This site poses a mixed chemical problem. Greasy side chains such as isoleucine, leucine and phenylalanine lie beside serines, a pair of glutamates and a stretch rich in arginine and lysine. A binder has to cover the greasy parts without stranding the polar and charged ones.

The target is a WGR domain-containing protein from a Poribacteria bacterium, and the binder is a nanobody, a single antibody domain that makes contact mostly through three loops, CDR1 to CDR3. Every structure and every binding outcome here is a computer prediction; none has been measured in the laboratory.

Target sequence: MYTYEEIEFRIPVREGFYNYRQKVSPAYLVIDIDIPWASIVVHRKPGKPDDRWYVSEFSTGGSINIPKSTSRDEAVQHAVAKIRQLGREGYQKGLL

Starting binder, the first working design: EVQLVESGGGLVQAGGSLRLSCVASGITDNLEDVAWYRQPPGNERDWVATIIMKYPRYADSVKGRFTVSRDNAKNTLYLQMNSLEPEDTATYYCWDKRRQIWGQGTLVTVSS

Predicted structure:
Amino acid sequence: MYTYEEIEFRIPVREGFYNYRQKVSPAYLVIDIDIPWASIVVHRKPGKPDDRWYVSEFSTGGSINIPKSTSRDEAVQHAVAKIRQLGREGYQKGLL
Amino acid sequence: EVQLVESGGGLVQAGGSLRLSCVASGITDNLEDVAWYRQPPGNERDWVATIIMKYPRYADSVKGRFTVSRDNAKNTLYLQMNSLEPEDTATYYCWDKRRQIWGQGTLVTVSS
């Protein structure tokens, strides 16, 4: 079980020839993941909503690739597992 | 261009306290996800503390002794270090995760 703080959050998106940052809502900073060097946000898809939760890195908005997840806790669990698999060095390189 | 400058390091006896500052210049937005790292002599750079928005997190070795805080009006990150031990001797660096830039570092020496 995780602690969440609702925040205003934007992720990088590509729409045709344009790259920009788009607000996603709702978005939640995950306060208490047991990975102190990682900062993640669980949120909905930009634009057309679906029934999935997505996870992005807080500072860059870069996506963390996870299996389809229909609850916040499930999405975060998958993201934490992925981040642990990458390790600190792999995670930091992947922020690009 | 963005720069981070640490200050407040120095020589202190074990059990003492220091307050480090990290001032950011050339930014147009707030410091949102920033951290302190330290590099002991002859060793690799280790994570010390992070503050993301209003939420601090700490390495186990410094919990209860160090406090990270931020003053957004001054674009300054602080590290209050109490109950210092010789093992805390290191060069302390601030790091802005969003911009992936490091400061120059400030040396802290804790004598026994």

Residues are numbered sequentially along each chain as shown, not by an antibody scheme.

## Variant 1: E32D

Q: True or false: the E32D variant is predicted to outperform the working design in binding the target. The mutation shortens an acidic side chain in CDR1.

A: False; the two are predicted to tie, and the working design stays. The binder's Glu32 only grazes the target's Phe58, while Asp32 rests against it more fully. The charge is unchanged, which probably helps explain why so little shifts.

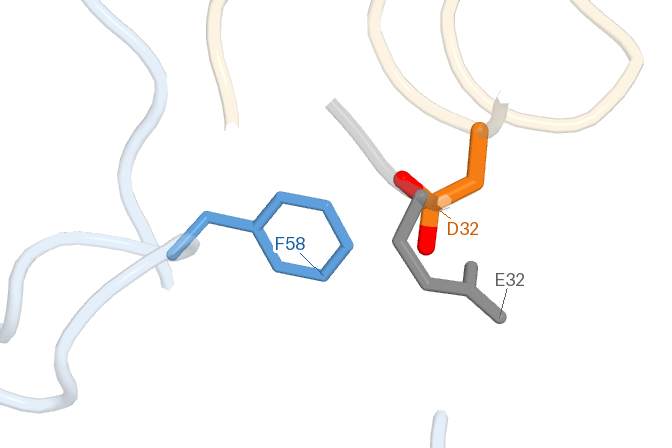
E32D in close-up, with the old side chain gray, the new one orange and the target's Phe58 blue. The close-ups each come from a single predicted structure, whose polar contacts are dashed; the text follows the consensus of the predictions, so the two can differ.

## Variant 2: R98K

Q: How would you characterise the predicted binding outcome of R98K, which swaps one basic CDR3 residue for another?

A: Unchanged binding, by prediction, so Arg98 stays. Both Arg98 and Lys98 lie against the target's Ser59, and both are long and positively charged, which likely makes them interchangeable here. Elsewhere, the binder's Arg57 loses a hydrogen bond to the backbone of Ala38, at no visible cost.

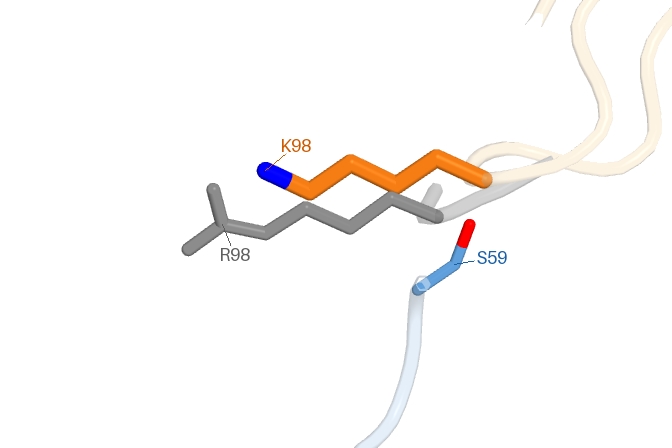
R98K in close-up, with the target's Ser59.

## Variant 3: T50I and K97Y

Q: Does T50I together with K97Y give this binder better predicted affinity than the working design has? One mutation is beside CDR2, the other in CDR3.

A: No, much poorer affinity is predicted, and neither mutation is kept. In the working design Thr50 hardly meets the target's Pro36, while Lys97 forms a salt bridge with Glu57. Tyrosine cannot form that salt bridge, but the model offers no reliable pose for the variant, and the pair cannot be untangled.

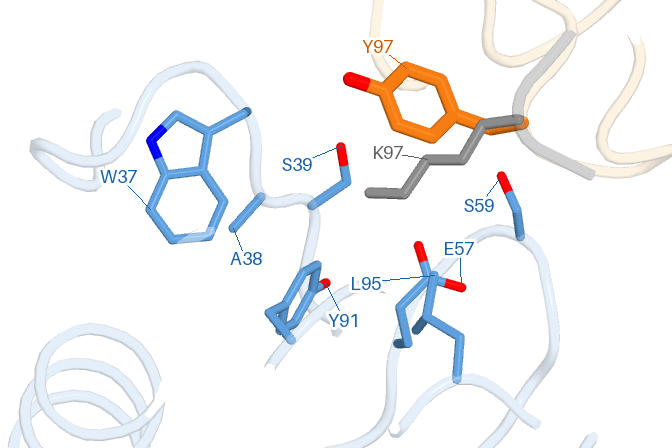
K97Y laid onto the earlier design's pose, near the target's Glu57, Ser59 and Tyr91.

## Variant 4: M53Y

Q: True or false: the M53Y variant, with a CDR2 methionine turned into tyrosine, is predicted to outperform the working design.

A: False; it is predicted to underperform, and Met53 stays. Met53 nestles against the target's Ile7 and Phe58. Tyrosine is bulkier, stiffer and more polar, so it may suit this greasy spot less well. That is an inference, since the variant's own contacts are not confidently modelled.

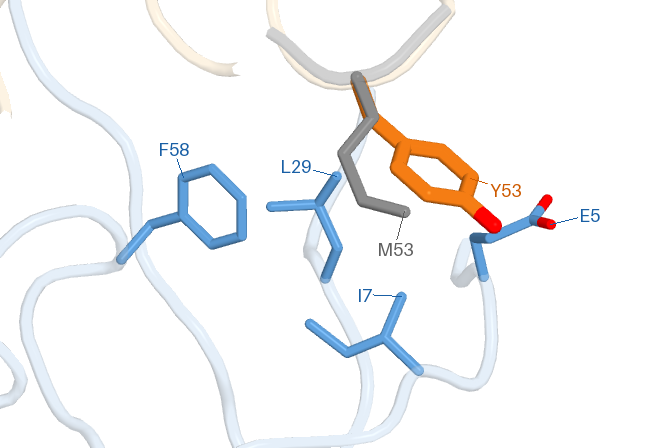
M53Y in close-up, with the target's Glu5, Ile7, Leu29 and Phe58.

## Variant 5: E32A and Y55L

Q: What is the predicted binding outcome of E32A combined with Y55L, which removes an acid from CDR1 and an aromatic ring from CDR2?

A: Impaired binding is predicted, and the working design is retained. Glu32 has only a marginal contact with Phe58, whereas Tyr55 hydrogen-bonds to the target's Glu5 and covers Leu29 and Ile31. Leucine's side chain cannot hydrogen-bond, a plausible part of the loss, though the two mutations are not separated.

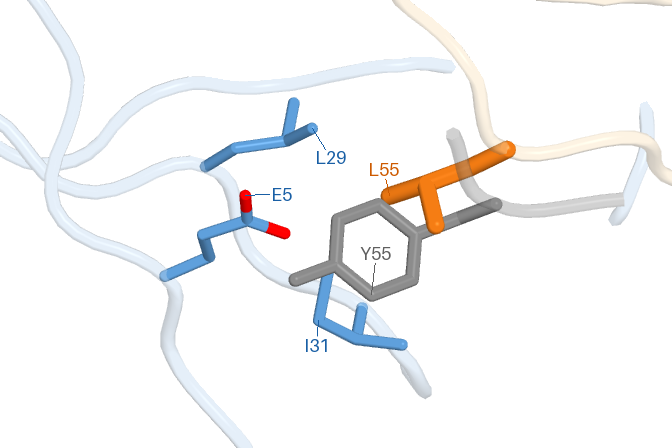
Y55L in close-up, with the target's Glu5, Leu29 and Ile31.

## Variant 6: R57A

Q: Does R57A, which cuts a long CDR2 side chain back to a stub, give better predicted affinity than the working design has?

A: No, poorer affinity is predicted, so Arg57 stays. Its side chain hydrogen-bonds to the backbone of the target's Ile35 and Ala38 and lies along Pro36. Alanine is too short and too plain to do either job, which probably accounts for the drop.

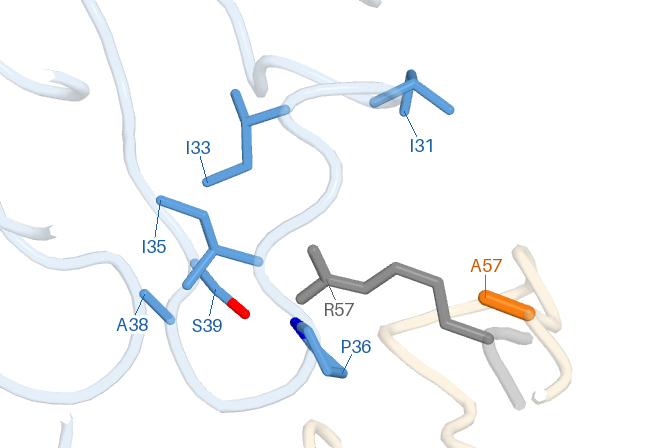
R57A in close-up, with target residues including Ile35, Pro36 and Ala38.

## Variant 7: Y55W

Q: True or false: the Y55W variant, which trades one CDR2 aromatic for a larger one, is predicted to outperform the working design.

A: False; the two are predicted to tie, and Tyr55 remains. Trp55 keeps the hydrogen bond to Glu5 and the contact with Ile31, but gives up Leu29. Both residues pair an aromatic ring with a hydrogen-bonding group, which may be why the exchange is neutral.

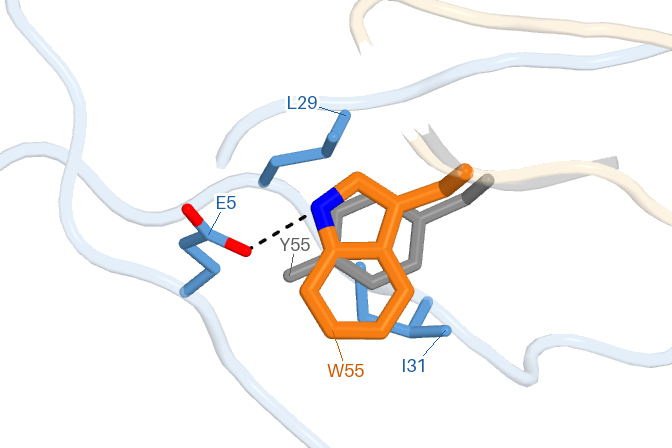
Y55W in close-up, with the target's Glu5, Leu29 and Ile31.

## Variant 8: I52V and Q100R

Q: How does I52V with Q100R change predicted binding? The first trims a greasy CDR2 residue; the second puts a positive charge in CDR3.

A: Much improved binding is predicted, and both mutations are carried forward. Val52 keeps Ile52's contacts with the target's Leu29, Ser39 and Phe58. Gln100 only brushes the target, while Arg100 hydrogen-bonds to the backbone of Lys93. That new bond is a likely contributor, but the credit cannot be divided. Tyr37 also gains contact with Gln92, and Trp47 with the target's Trp37.

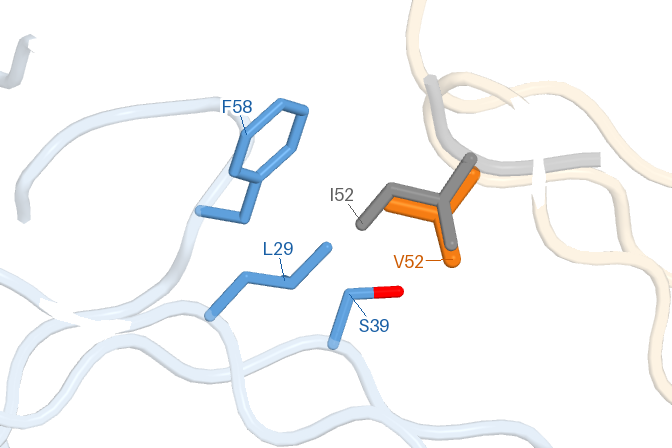
I52V in close-up, with the target's Leu29, Ser39 and Phe58.

## Variant 9: Y55D and W95L

Q: Does Y55D together with W95L give better predicted affinity than the working design, which now carries Val52 and Arg100?

A: No, far poorer affinity is predicted, and both residues revert. Tyr55 bonds to Glu5, and Trp95 in CDR3 lies against the target's Gln92. Asp55 would set a negative charge near Glu5's own, a probable source of repulsion. Losing the Trp95 ring may matter too; the variant has no dependable pose to settle it.

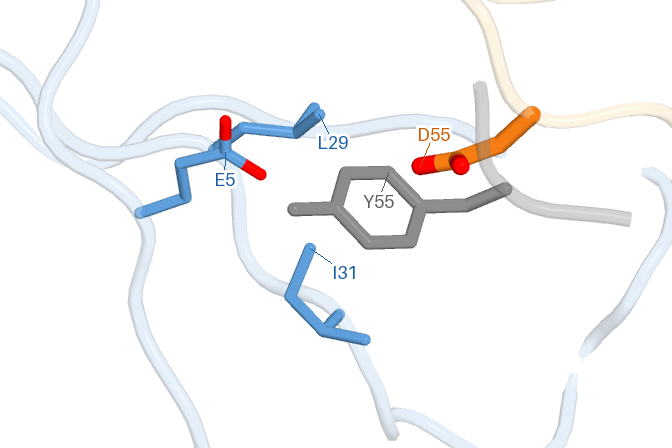
Y55D in close-up, with the target's Glu5, Leu29 and Ile31.

## Variant 10: Y55H

Q: True or false: the Y55H variant, which puts a smaller, nitrogen-containing ring at the same CDR2 position, is predicted to outperform the working design.

A: True; it is predicted to outperform it, and His55 joins the working design. His55 keeps the hydrogen bond to Glu5 and the contact with Ile31, while contact with Leu29 drops away. Histidine is aromatic, polar and able to carry a positive charge, which may suit an acidic neighbour.

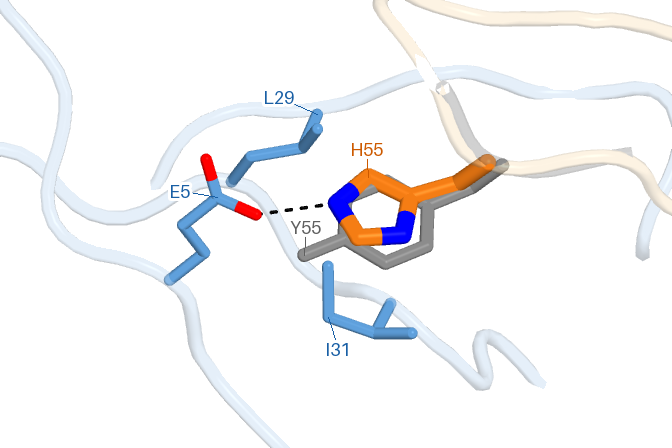
Y55H in close-up, with the target's Glu5, Leu29 and Ile31.

## Variant 11: D33R and M53D

Q: What is the predicted outcome of D33R with M53D, which reverses a charge in CDR1 and introduces one in CDR2?

A: Severely impaired binding is predicted, so neither is kept. Asp33 hydrogen-bonds to the target's Ser39 and Ser59 and touches Phe58, despite sitting near the like-charged Glu57. Met53 covers Ile7, Leu29 and Phe58. A charged Asp53 is a poor match for that greasy group, a likely problem, but Arg33's share is unknown.

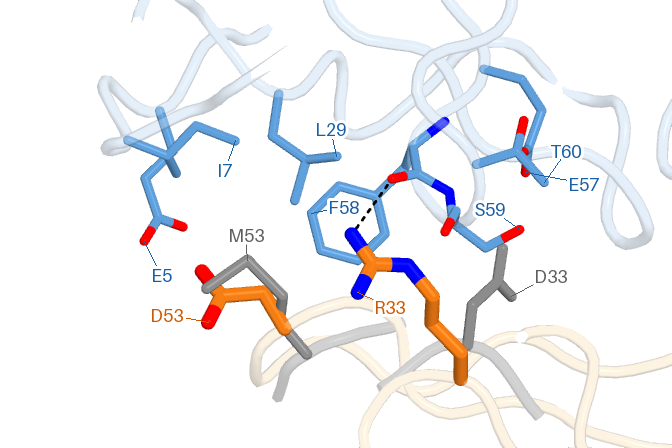
D33R and M53D in close-up, with target residues including Ile7, Glu57, Phe58 and Ser59.

## Variant 12: R98K and R100N

Q: Does R98K combined with R100N, both in CDR3, give better predicted affinity than the working design has?

A: No, far poorer affinity is predicted, and both arginines stay. Lys98 still rests on Ser59, as Arg98 does. Asn100 loses Arg100's hydrogen bond to the backbone of Lys93 and touches Leu96 instead. R98K was neutral alone in the starting design, so the shorter Asn100 is the likelier culprit, though this pairing does not prove it. Tyr37 also loses its contacts with Gln92.

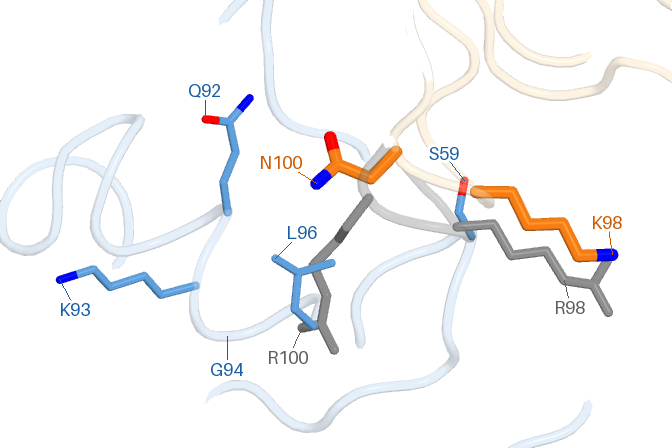
R98K and R100N in close-up, with target residues including Ser59, Lys93 and Leu96.

## Variant 13: E32Q and R98T

Q: True or false: the variant with E32Q and R98T, which removes one charge from CDR1 and one from CDR3, is predicted to outperform the working design.

A: False; it is predicted to underperform badly, and the working design stands. Gln32 still covers Phe58, but the short Thr98 scarcely reaches Ser59. Trp95 also loses its contact with Gln92. Thr98's lost reach is a reasonable suspect, but the two mutations are not tested apart.

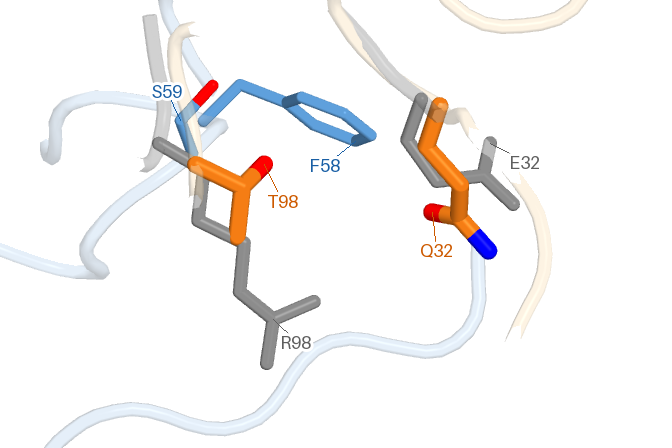
E32Q and R98T in close-up, with the target's Phe58 and Ser59.

## Variant 14: V52I and K97L

Q: How do V52I and K97L together affect predicted binding? One restores the original CDR2 isoleucine; the other makes a charged CDR3 residue greasy.

A: Impaired binding is predicted, and Val52 and Lys97 stay. Ile52 loses contact with Ser39. Leu97 gives up the salt bridge with Glu57 and leans on Phe58, while its backbone hydrogen-bonds to Ser59. The whole binder shifts in the model, so no single contact explains the result.

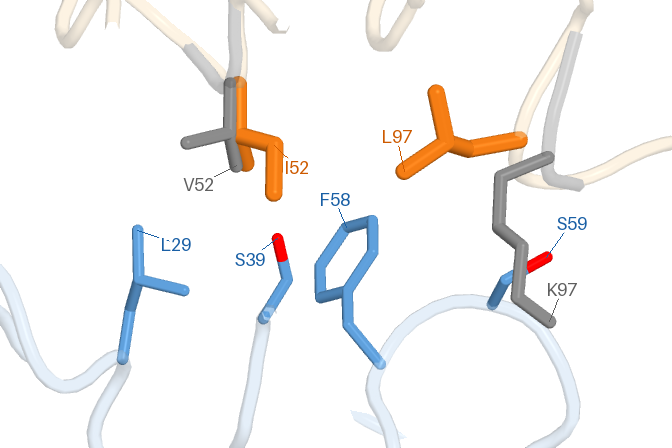
V52I and K97L, with the old binder laid onto the new pose, near the target's Leu29, Ser39, Phe58 and Ser59.

## Variant 15: K97Q

Q: Does K97Q, which replaces a charged CDR3 side chain with a neutral polar one, give better predicted affinity than the working design has?

A: Yes, better affinity is predicted, and Gln97 is carried forward. The salt bridge with Glu57 goes, but Gln97 still lies against Ser59 and Tyr91 and now hydrogen-bonds to the backbone of Tyr91. That bond may repay the lost charge pairing. Arg57 gains a hydrogen bond to Ser39, while Asp33 loses its bonds to Ser39 and Ser59.

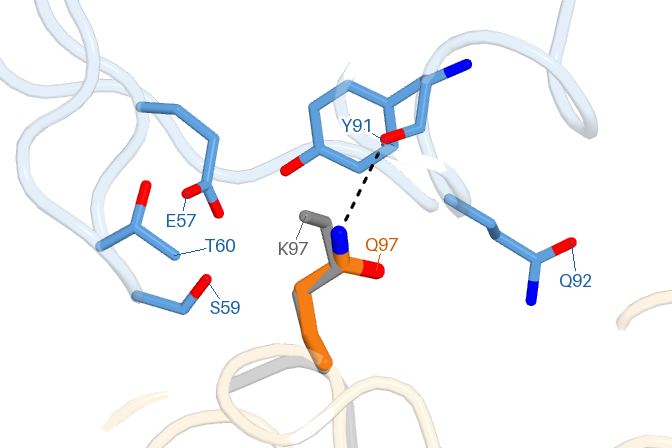
K97Q in close-up, with target residues including Glu57, Ser59 and Tyr91.

## Variant 16: R100L

Q: True or false: the R100L variant, with a greasy residue in place of a CDR3 arginine, is predicted to outperform the working design.

A: False; it is predicted to underperform, so Arg100 stays. Arg100 lies along the target's Lys93, which the shorter Leu100 hardly meets. This lost reach probably hurts. Asp33 regains its bonds to Ser39 and Ser59, yet that does not rescue the prediction.

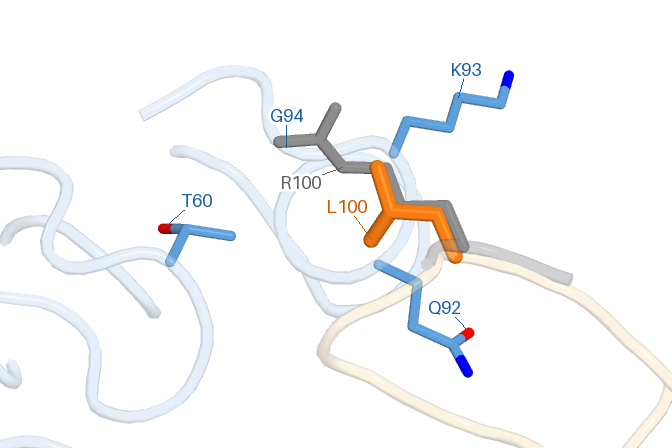
R100L in close-up, with the target's Thr60, Gln92, Lys93 and Gly94.

## Variant 17: R57F and R100A

Q: What is the predicted outcome of R57F with R100A, which removes an arginine from CDR2 and another from CDR3?

A: Severely impaired binding is predicted, and both arginines remain. Arg57 now hydrogen-bonds to Ser39 and to the backbone of Val30, Ile31, Pro36 and Ala38; phenylalanine's side chain can make no such bonds. That is a probable cause, but Ala100 also loses reach towards Lys93, and the shares are unresolved.

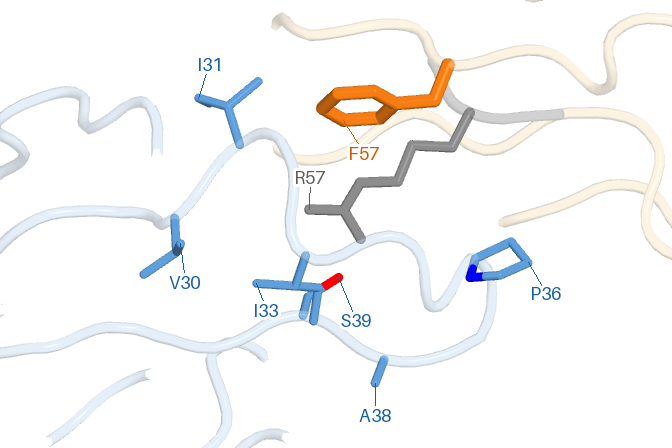
R57F in close-up, with target residues including Val30, Ile31, Pro36, Ala38 and Ser39.

## Variant 18: K54N

Q: Does K54N, which swaps a charged CDR2 residue for a shorter neutral one, give better predicted affinity than the working design has?

A: No, about equal affinity is predicted, and Lys54 stays. Lys54 just grazes the target's Glu5, and Asn54 has no lasting contact. With so little at stake, a tie is unsurprising. Asp33's bonds to Ser39 and Ser59 return without a predicted gain.

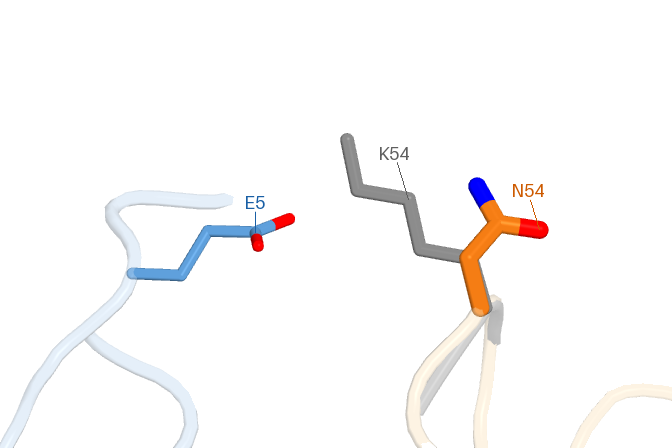
K54N in close-up, with the target's Glu5.

## What this target wants from a binder

The best design overall is the working design that emerged from K97Q. It carries I52V, Y55H, K97Q and Q100R, and is predicted to bind far better than the starting binder.

Final binder: EVQLVESGGGLVQAGGSLRLSCVASGITDNLEDVAWYRQPPGNERDWVATIVMKHPRYADSVKGRFTVSRDNAKNTLYLQMNSLEPEDTATYYCWDQRRRIWGQGTLVTVSS

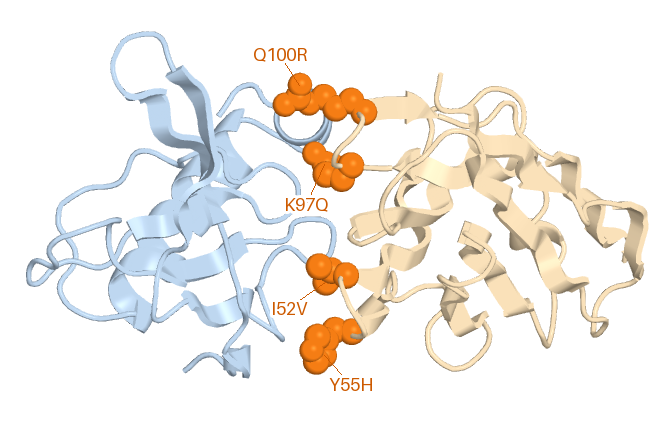
The whole final complex, with the target pale blue, the binder pale orange and the side chains that differ from the start as orange spheres.

The predictions favor long, hydrogen-bonding arginines at two binder positions. Arg57 reaches the target's backbone around Val30 to Ala38, and its loss is costly even alone. Arg100 reaches Lys93, and leucine there is predicted to be worse; asparagine and alanine also fare badly, though only in combinations.

At position 55, beside Glu5, they favor a ring that can hydrogen-bond: histidine ahead of tyrosine, with tryptophan level with tyrosine. Leucine and aspartate appear only in losing pairs, so the case against them is suggestive. At position 97, neutral, polar glutamine is favored over lysine, while tyrosine and leucine are doubtful for the same reason.

Greasy contact matters too. Met53 suits the patch of Ile7, Leu29 and Phe58 better than tyrosine, and a charge there looks risky. Val52 fits near Leu29 and Phe58, though its own benefit was never isolated. Position 98 accepts arginine or lysine, at least in the starting design, and positions 32 and 54 tolerate modest change. What to avoid, on these predictions, is shortening the key arginines, or placing a negative charge beside Glu5 or within the greasy patch.